User: An arginine on a helix stands out at this site on 2-oxo-4-hydroxy-4-carboxy-5-ureidoimidazoline decarboxylase from Pseudomonadota, offering a nanobody both a charge to pair with and a long side chain to lean on. What suits the surface around it?

Target: MDIEQFNQLNLGEANLVLQPCVHIPSWIAKLVQQRPYAAIDELYQAANAQAQTWQWHEIAEALAQHPRIGEKKAAANLSQKEQQFSQQEQGQVEPDTVLQQALYQGNLEYEHKFGHIFLIRAAGRTGMEILAELQRRLKNTIEQEQQEVKQQLAEIALIRLKQEIQ

Starting nanobody: EVQLVESGGGLVQPGGSLRLSCVGSGRIISKNAIGWYRQAPGQEPEFLARISVVNKTKYADSVKGRFTISRDLAKSTVYLQMDYLKPEDTAVYYCNARSDITGLQAWGQGTQVTVSS

The predicted pose of the binder on its target:
Amino acid sequence: MDIEQFNQLNLGEANLVLQPCVHIPSWIAKLVQQRPYAAIDELYQAANAQAQTWQWHEIAEALAQHPRIGEKKAAANLSQKEQQFSQQEQGQVEPDTVLQQALYQGNLEYEHKFGHIFLIRAAGRTGMEILAELQRRLKNTIEQEQQEVKQQLAEIALIRLKQEIQ
Amino acid sequence: EVQLVESGGGLVQPGGSLRLSCVGSGRIISKNAIGWYRQAPGQEPEFLARISVVNKTKYADSVKGRFTISRDLAKSTVYLQMDYLKPEDTAVYYCNARSDITGLQAWGQGTQVTVSS
């Protein structure tokens, strides 16, 4: 929809349009309250500015609603020999399959250390770039990582907003 | 364990239609981008269609105008409506969930579609 259509939505409809971007009630409420926007860039700037005020408890609640996806058995206690035979039986291992297993294992380590899912703006990144960021961020303190998550979630929310309202 | 299940494949005559379903466990269908791929024997996987978390759709040129992706959150299901099927559409069809927040993916087991006289 365009910005004029968004400005004209009733309160319930406007909330429903914003929820898929990020499920943070303070962000949704503030953006709906600040209507009408004179131009689309005003909405985008308001969205980014409001995201900077997010408290960790709001972010953590939003993260808890995301399902964990991926191949759980691929990360399970497979011996190195069984992993080699599985790859050999498939012929040349597709780089995407090996990368997805590395990402899944790194996500498990991350969740063990920080107590929440690994979150990154995946749009515009290759799987190898995501794995590199996961490995770098595994070295962060809890406080450093909470700031990274906040920044990444804000970027995701803005990308989704730009897809929905133009 | 099993996160995505495809169904609705089968044998159909050229010019016919099929509707594939991808059922996801939990919130997989609502919280991820969902895509359809196919692989014919001896060929690389081919992207067909994707629906984003905010319901934006994308189609491969080879199926645009014939295939339609849609999502039903109440049924935790993504559909692929396939119209005007051709013998070249014969393949195993896979659904895929891709997280725009973790980079992880999940794949279904596939459903066979055969288009022949």

Model: That arginine, target R160, forms a salt bridge with D100 in the nanobody's CDR3, while CDR1 lies along the target's Q65 to I69 stretch. Numbering is sequential along each chain, with no antibody scheme. Every structure and change in binding described here comes from computation, not measurement.

User: What does A106→V do in CDR3?

Model: It comes out level in the prediction, so alanine stays. Both side chains only graze target I69 and G70, with valine also brushing E71. Elsewhere, binder Q3 and V54 lose their packing against target I69 and R160, respectively.

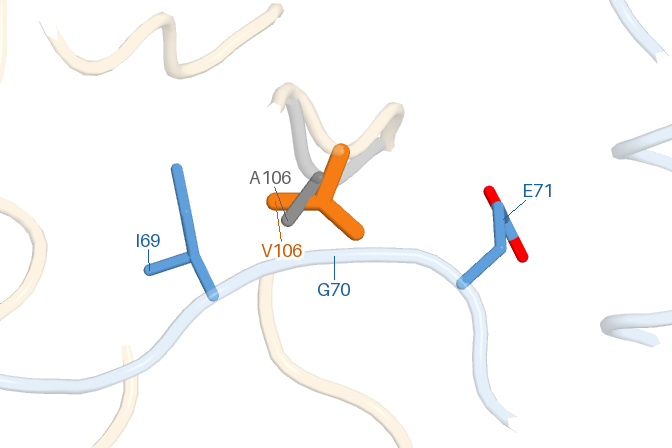
A106→V beside target I69, G70 and E71, with the old side chain gray, the new one orange and the target blue. Only one of the repeated predictions is pictured each time, with dashes for its possible hydrogen bonds; the description keeps to bonds found in a majority of the models.

User: And S99→D, in the same loop?

Model: This mutation is predicted to destabilize the complex greatly. Serine rests against target I69, whereas the variant has no reliable placement. A charge beside that hydrophobic side chain may be costly.

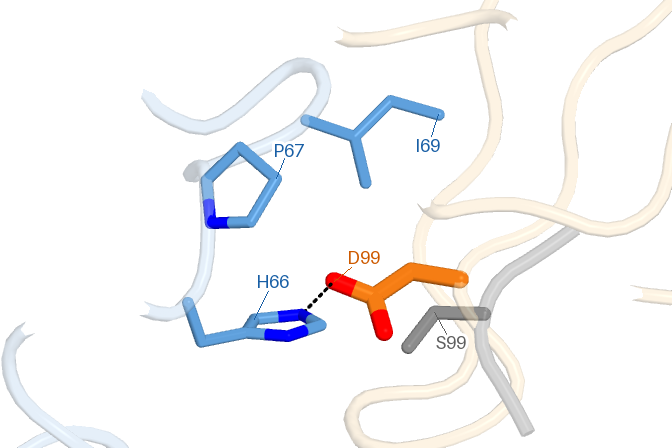
S99→D with target H66, P67 and I69.

User: How about I28→L/V54→N?

Model: The pair comes out far behind in the prediction. I28 in CDR1 lies against target P67 and I69, and V54 in CDR2 against P20, R160, Q163 and E164. The variant cannot be positioned confidently. Making a packed valine polar could hurt, but neither mutation is isolated.

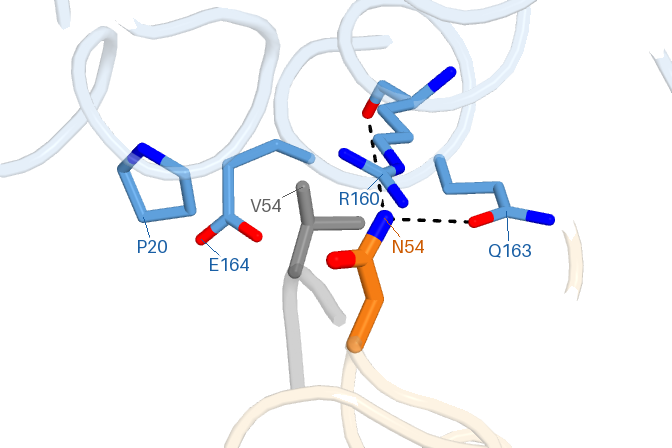
V54→N with target P20, R160, Q163 and E164.

User: What happens with T102→N?

Model: It is computed to be favorable and becomes the current lead. This CDR3 threonine only skims target N107, I117, F118, I120 and I130, while asparagine settles against F118. Its flat amide may fit better beside the target backbone.

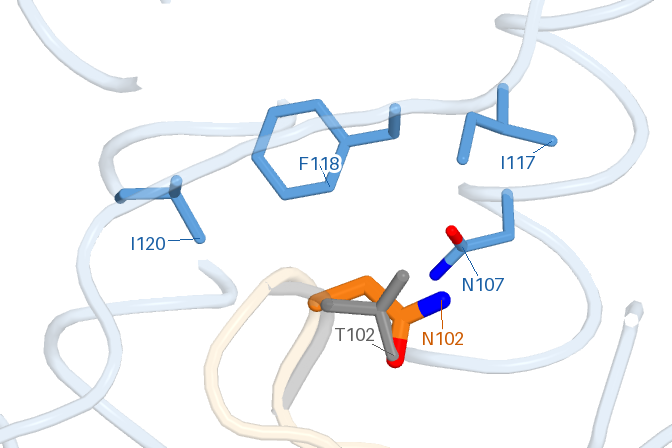
T102→N with target N107, I117, F118 and I120.

User: Suppose I28→N/G103→M is added.

Model: That variant falls behind in the prediction. Methionine in CDR3 packs against target G127 and I130, where glycine makes little contact. However, N28 keeps target P67 but loses I69, and framework Q3 loses its hydrogen bonds to the target's R68 and G70 backbone. These losses may outweigh the added packing.

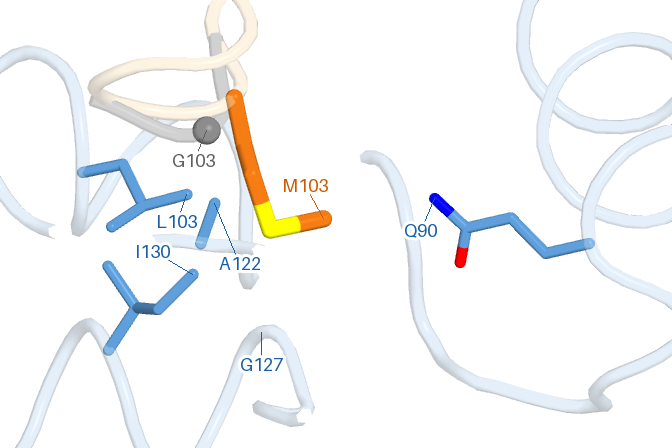
G103→M with target A122, G127 and I130.

User: What about N102→L?

Model: It is computed to be strongly unfavorable. Asparagine sits against target F118, but leucine yields no trustworthy pose. Since threonine also trails asparagine, the position seems to prefer the amide's particular shape and polarity.

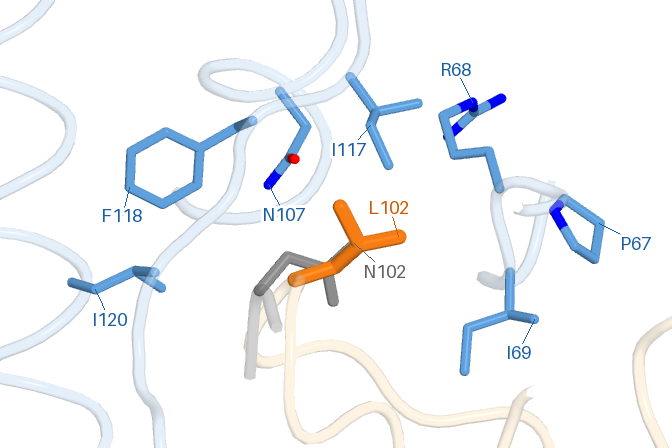
N102→L with target N107, I117, F118 and I120.

User: And its neighbor, I101→L?

Model: Predicted stability is essentially unchanged, and isoleucine stays. Both isomers nestle against target H66, L119 and I156 and make a backbone hydrogen bond with I120. Binder N102 gains a hydrogen bond to target F118, while binder I28 loses its packing against target P67.

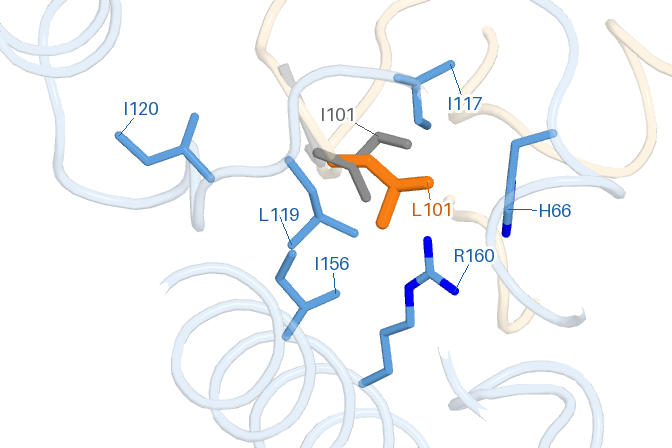
I101→L with target H66, L119, I120 and I156.

User: How does I28→L/K31→H/V53→T fare?

Model: It is predicted to destabilize the complex severely. In CDR1, histidine keeps lysine's packing against target H66 and P67 and adds a backbone hydrogen bond to H66. But L28 loosens from target P67 and I69, as does CDR2's T53 from P20 and R160. Poorer packing in both loops may be responsible.

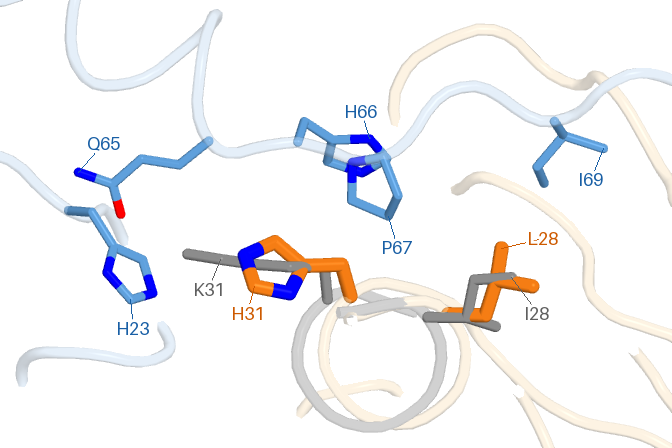
K31→H and I28→L with target H66, P67 and I69.

User: What of V53→I/S99→M/L104→K?

Model: The prediction puts it far behind, without a dependable pose. In the current lead, V53 meets target P20 and R160, S99 meets I69, and CDR3's L104 lies among target I69, L103 and N107. Lysine's charge in that largely hydrophobic patch is a plausible problem, as is the extra bulk at 53 and 99.

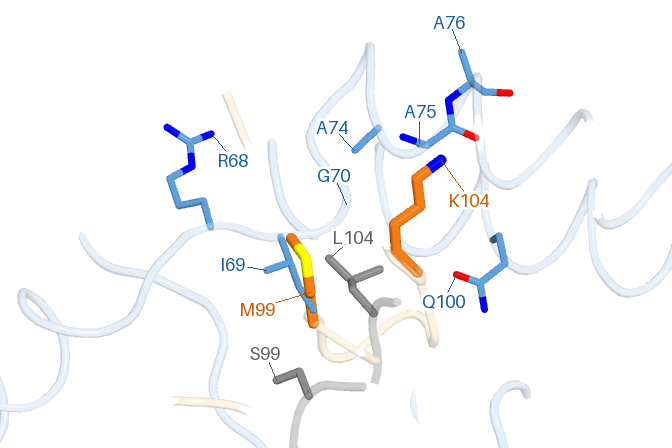
L104→K and S99→M laid onto the earlier design's pose, with target R68, I69, G70 and Q100.

User: And K31→L/S99→M/L104→V?

Model: This combination is computed to be highly unfavorable. It alters the residues covering target H66, P67 and I69, and no convincing arrangement emerges. Every variant replacing S99 fares badly, suggesting a need for something small there, though methionine's own effect is not separated.

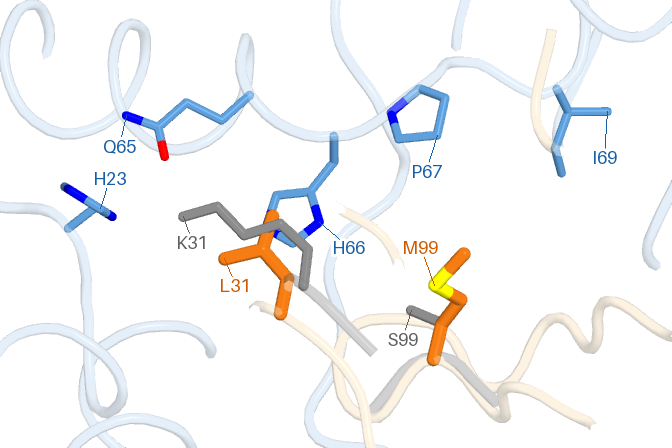
K31→L and S99→M with target H66, P67 and I69.

User: What does R27→Q/K31→Y do in CDR1?

Model: It is predicted to stabilize the complex, and both mutations join N102 in the current lead. Tyrosine keeps lysine's contacts with target H66 and P67, extends to Q65 and H23, and hydrogen-bonds to H23. Glutamine only brushes target Q65 and P67, where arginine packs. The ring and its hydroxyl may offset that loss, but the mutations are judged only together.

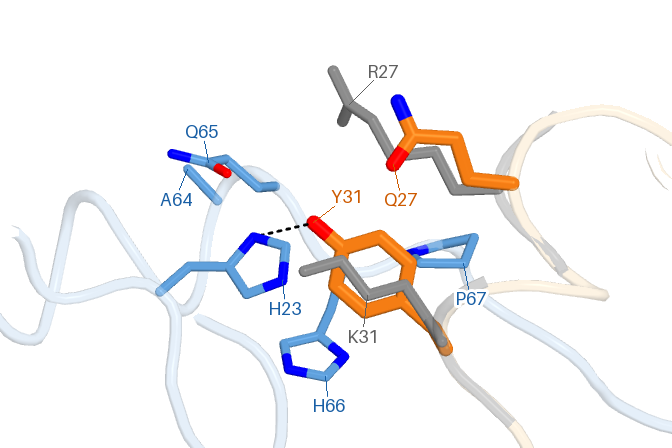
K31→Y and R27→Q with target H23, Q65, H66 and P67.

User: How about Y31→V/D100→S?

Model: That comes out far behind in the prediction, and its pose is uncertain. Valine lacks tyrosine's reach and hydroxyl for target H23, and serine cannot reproduce aspartate's salt bridge with target R160. Either loss could matter.

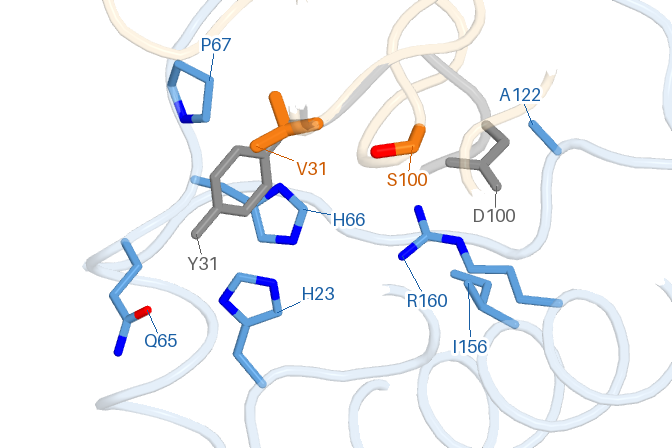
Y31→V and D100→S laid onto the earlier design's pose, with target H23, H66, A122 and R160.

User: And Y31→R/R50→N/Q105→N?

Model: A large destabilization is predicted, and the nanobody shifts. R31 leaves the target's H23 patch for P20 and a salt bridge with E164, landing near the like charge of R160. In CDR2, N50 gives up arginine's salt bridge with target E89, while CDR3's N105 preserves a backbone hydrogen bond to target Q100. Repulsion and the lost ion pair may both contribute.

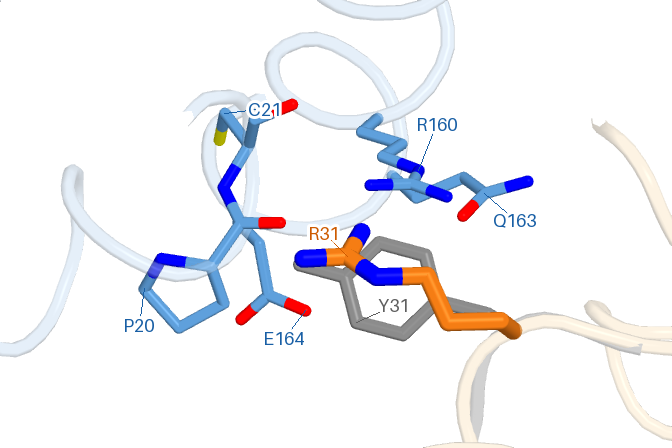
Y31→R with target P20, R160 and E164, the old binder laid onto the new pose.

User: What does A106→V do on the current lead?

Model: It is computed to be about neutral and is not kept. Valine now packs against target E71, which alanine only grazes, but framework Y37 and P45 lose packing against target E89 and Q88, perhaps cancelling the gain.

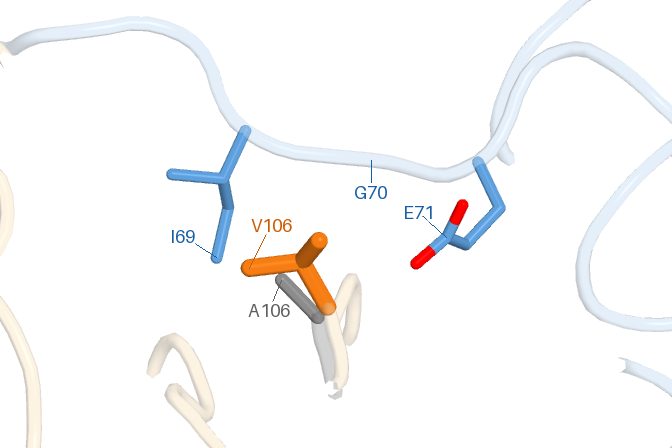
A106→V with target I69, G70 and E71.

User: What about Y31→S/G103→D?

Model: This variant is computed to be unfavorable. Serine loses target H23 and scarcely reaches Q65 and H66. Aspartate trades glycine's backbone hydrogen bond to target Q100 for contact with I130. Removing the ring and placing a charge against isoleucine are both plausible costs.

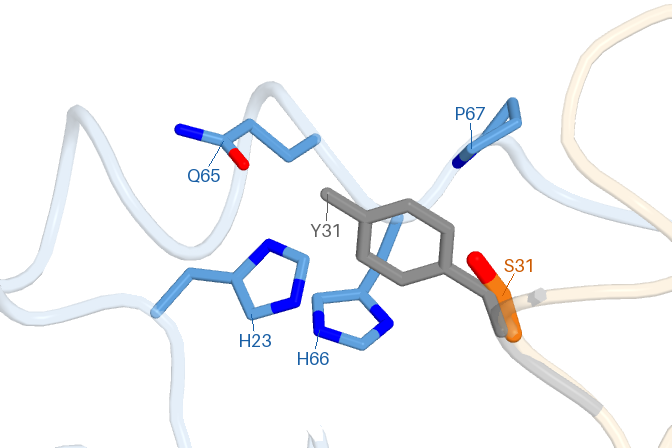
Y31→S with target H23, Q65, H66 and P67.

User: And Q27→R/I28→L/G103→L?

Model: It comes out ahead in the prediction and becomes the current lead. The restored arginine regains packing against target Q65 and P67 and hydrogen-bonds to Q65. Binder L103 keeps the backbone bond to target Q100 and covers A122 and I130, a nonpolar surface suited to leucine. Binder N102 also gains hydrogen bonds to target N107 and F118. Together these apparently outweigh L28's looser contact with the target loop and D100's lost backbone bond to target A122.

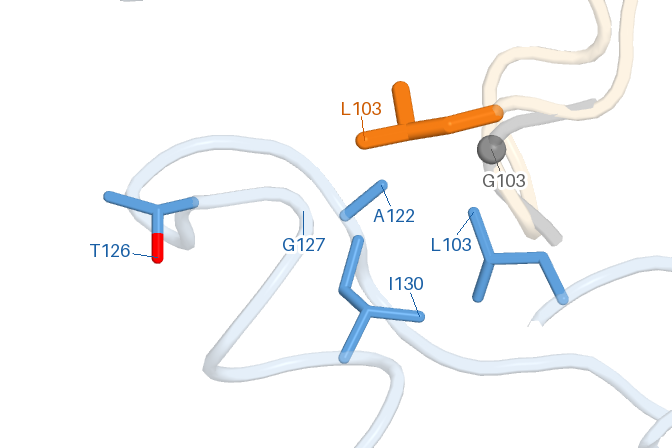
G103→L with target A122, G127 and I130.

User: What happens with I101→T?

Model: It is predicted to destabilize the complex sharply. Threonine retains target L119, I156 and the backbone bond to I120, but loses H66. Binder N102 also loses its bond to target N107, and binder L103 its packing against target A122. Since leucine is tolerated here, the pocket probably needs a larger hydrophobic side chain than threonine offers.

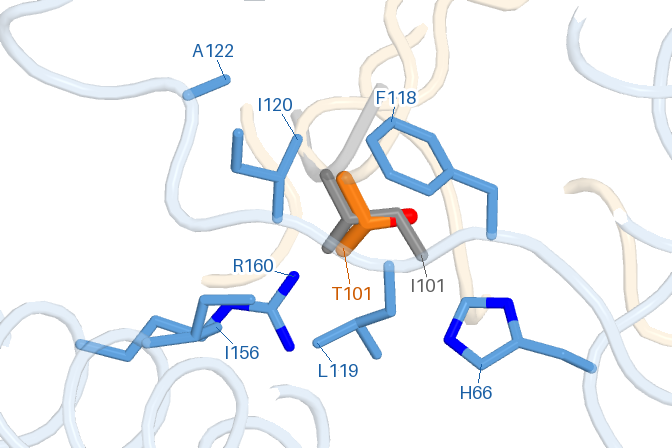
I101→T with target H66, L119, I120 and I156.

User: Which design is best overall?

Model: The one carrying I28→L/K31→Y/T102→N/G103→L comes out far ahead of the start in the prediction, with moderate confidence in its modelled interface.

Final nanobody: EVQLVESGGGLVQPGGSLRLSCVGSGRLISYNAIGWYRQAPGQEPEFLARISVVNKTKYADSVKGRFTISRDLAKSTVYLQMDYLKPEDTAVYYCNARSDINLLQAWGQGTQVTVSS

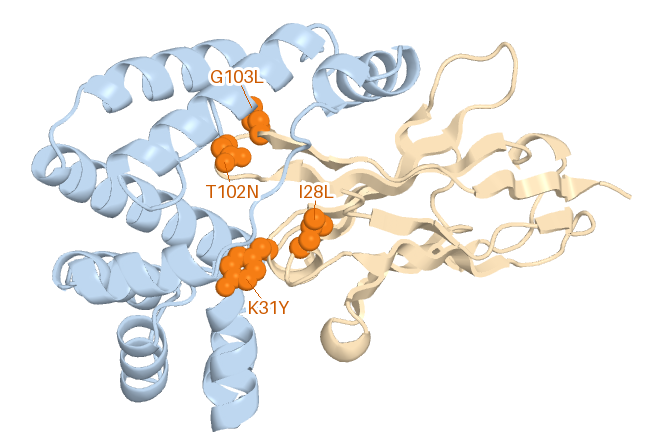
The whole final complex, with the target pale blue, the binder pale orange and side chains that differ from the start as orange spheres.

User: So what does this target want from a binder?

Model: The predictions favor a CDR3 that mixes hydrophobic and polar side chains. The clearest evidence, from single mutations, supports isoleucine or leucine at 101 against target H66, L119 and I156, asparagine at 102 beside target N107 and F118, and serine over aspartate at 99. Contacts and combined mutations suggest aspartate at 100 for target R160, with leucines at 103 and 104 covering target I130 and I69.

Outside CDR3, the favored design has tyrosine at 31 against target H23 and H66, arginine at 27 on target Q65, valines at 53 and 54 along target R160, and arginine at 50 paired with target E89. Framework Y37, P45, Y94 and W107 gather around target F85. Valine at 106 brings no predicted gain.

The predictions argue against threonine at 101, leucine at 102 and a negative charge at 99. More tentatively, they disfavor bulk at 99, charges at 103 or 104, polar replacements at 53 or 54, removing the tyrosine at 31, and breaking the salt bridges to target R160 and E89.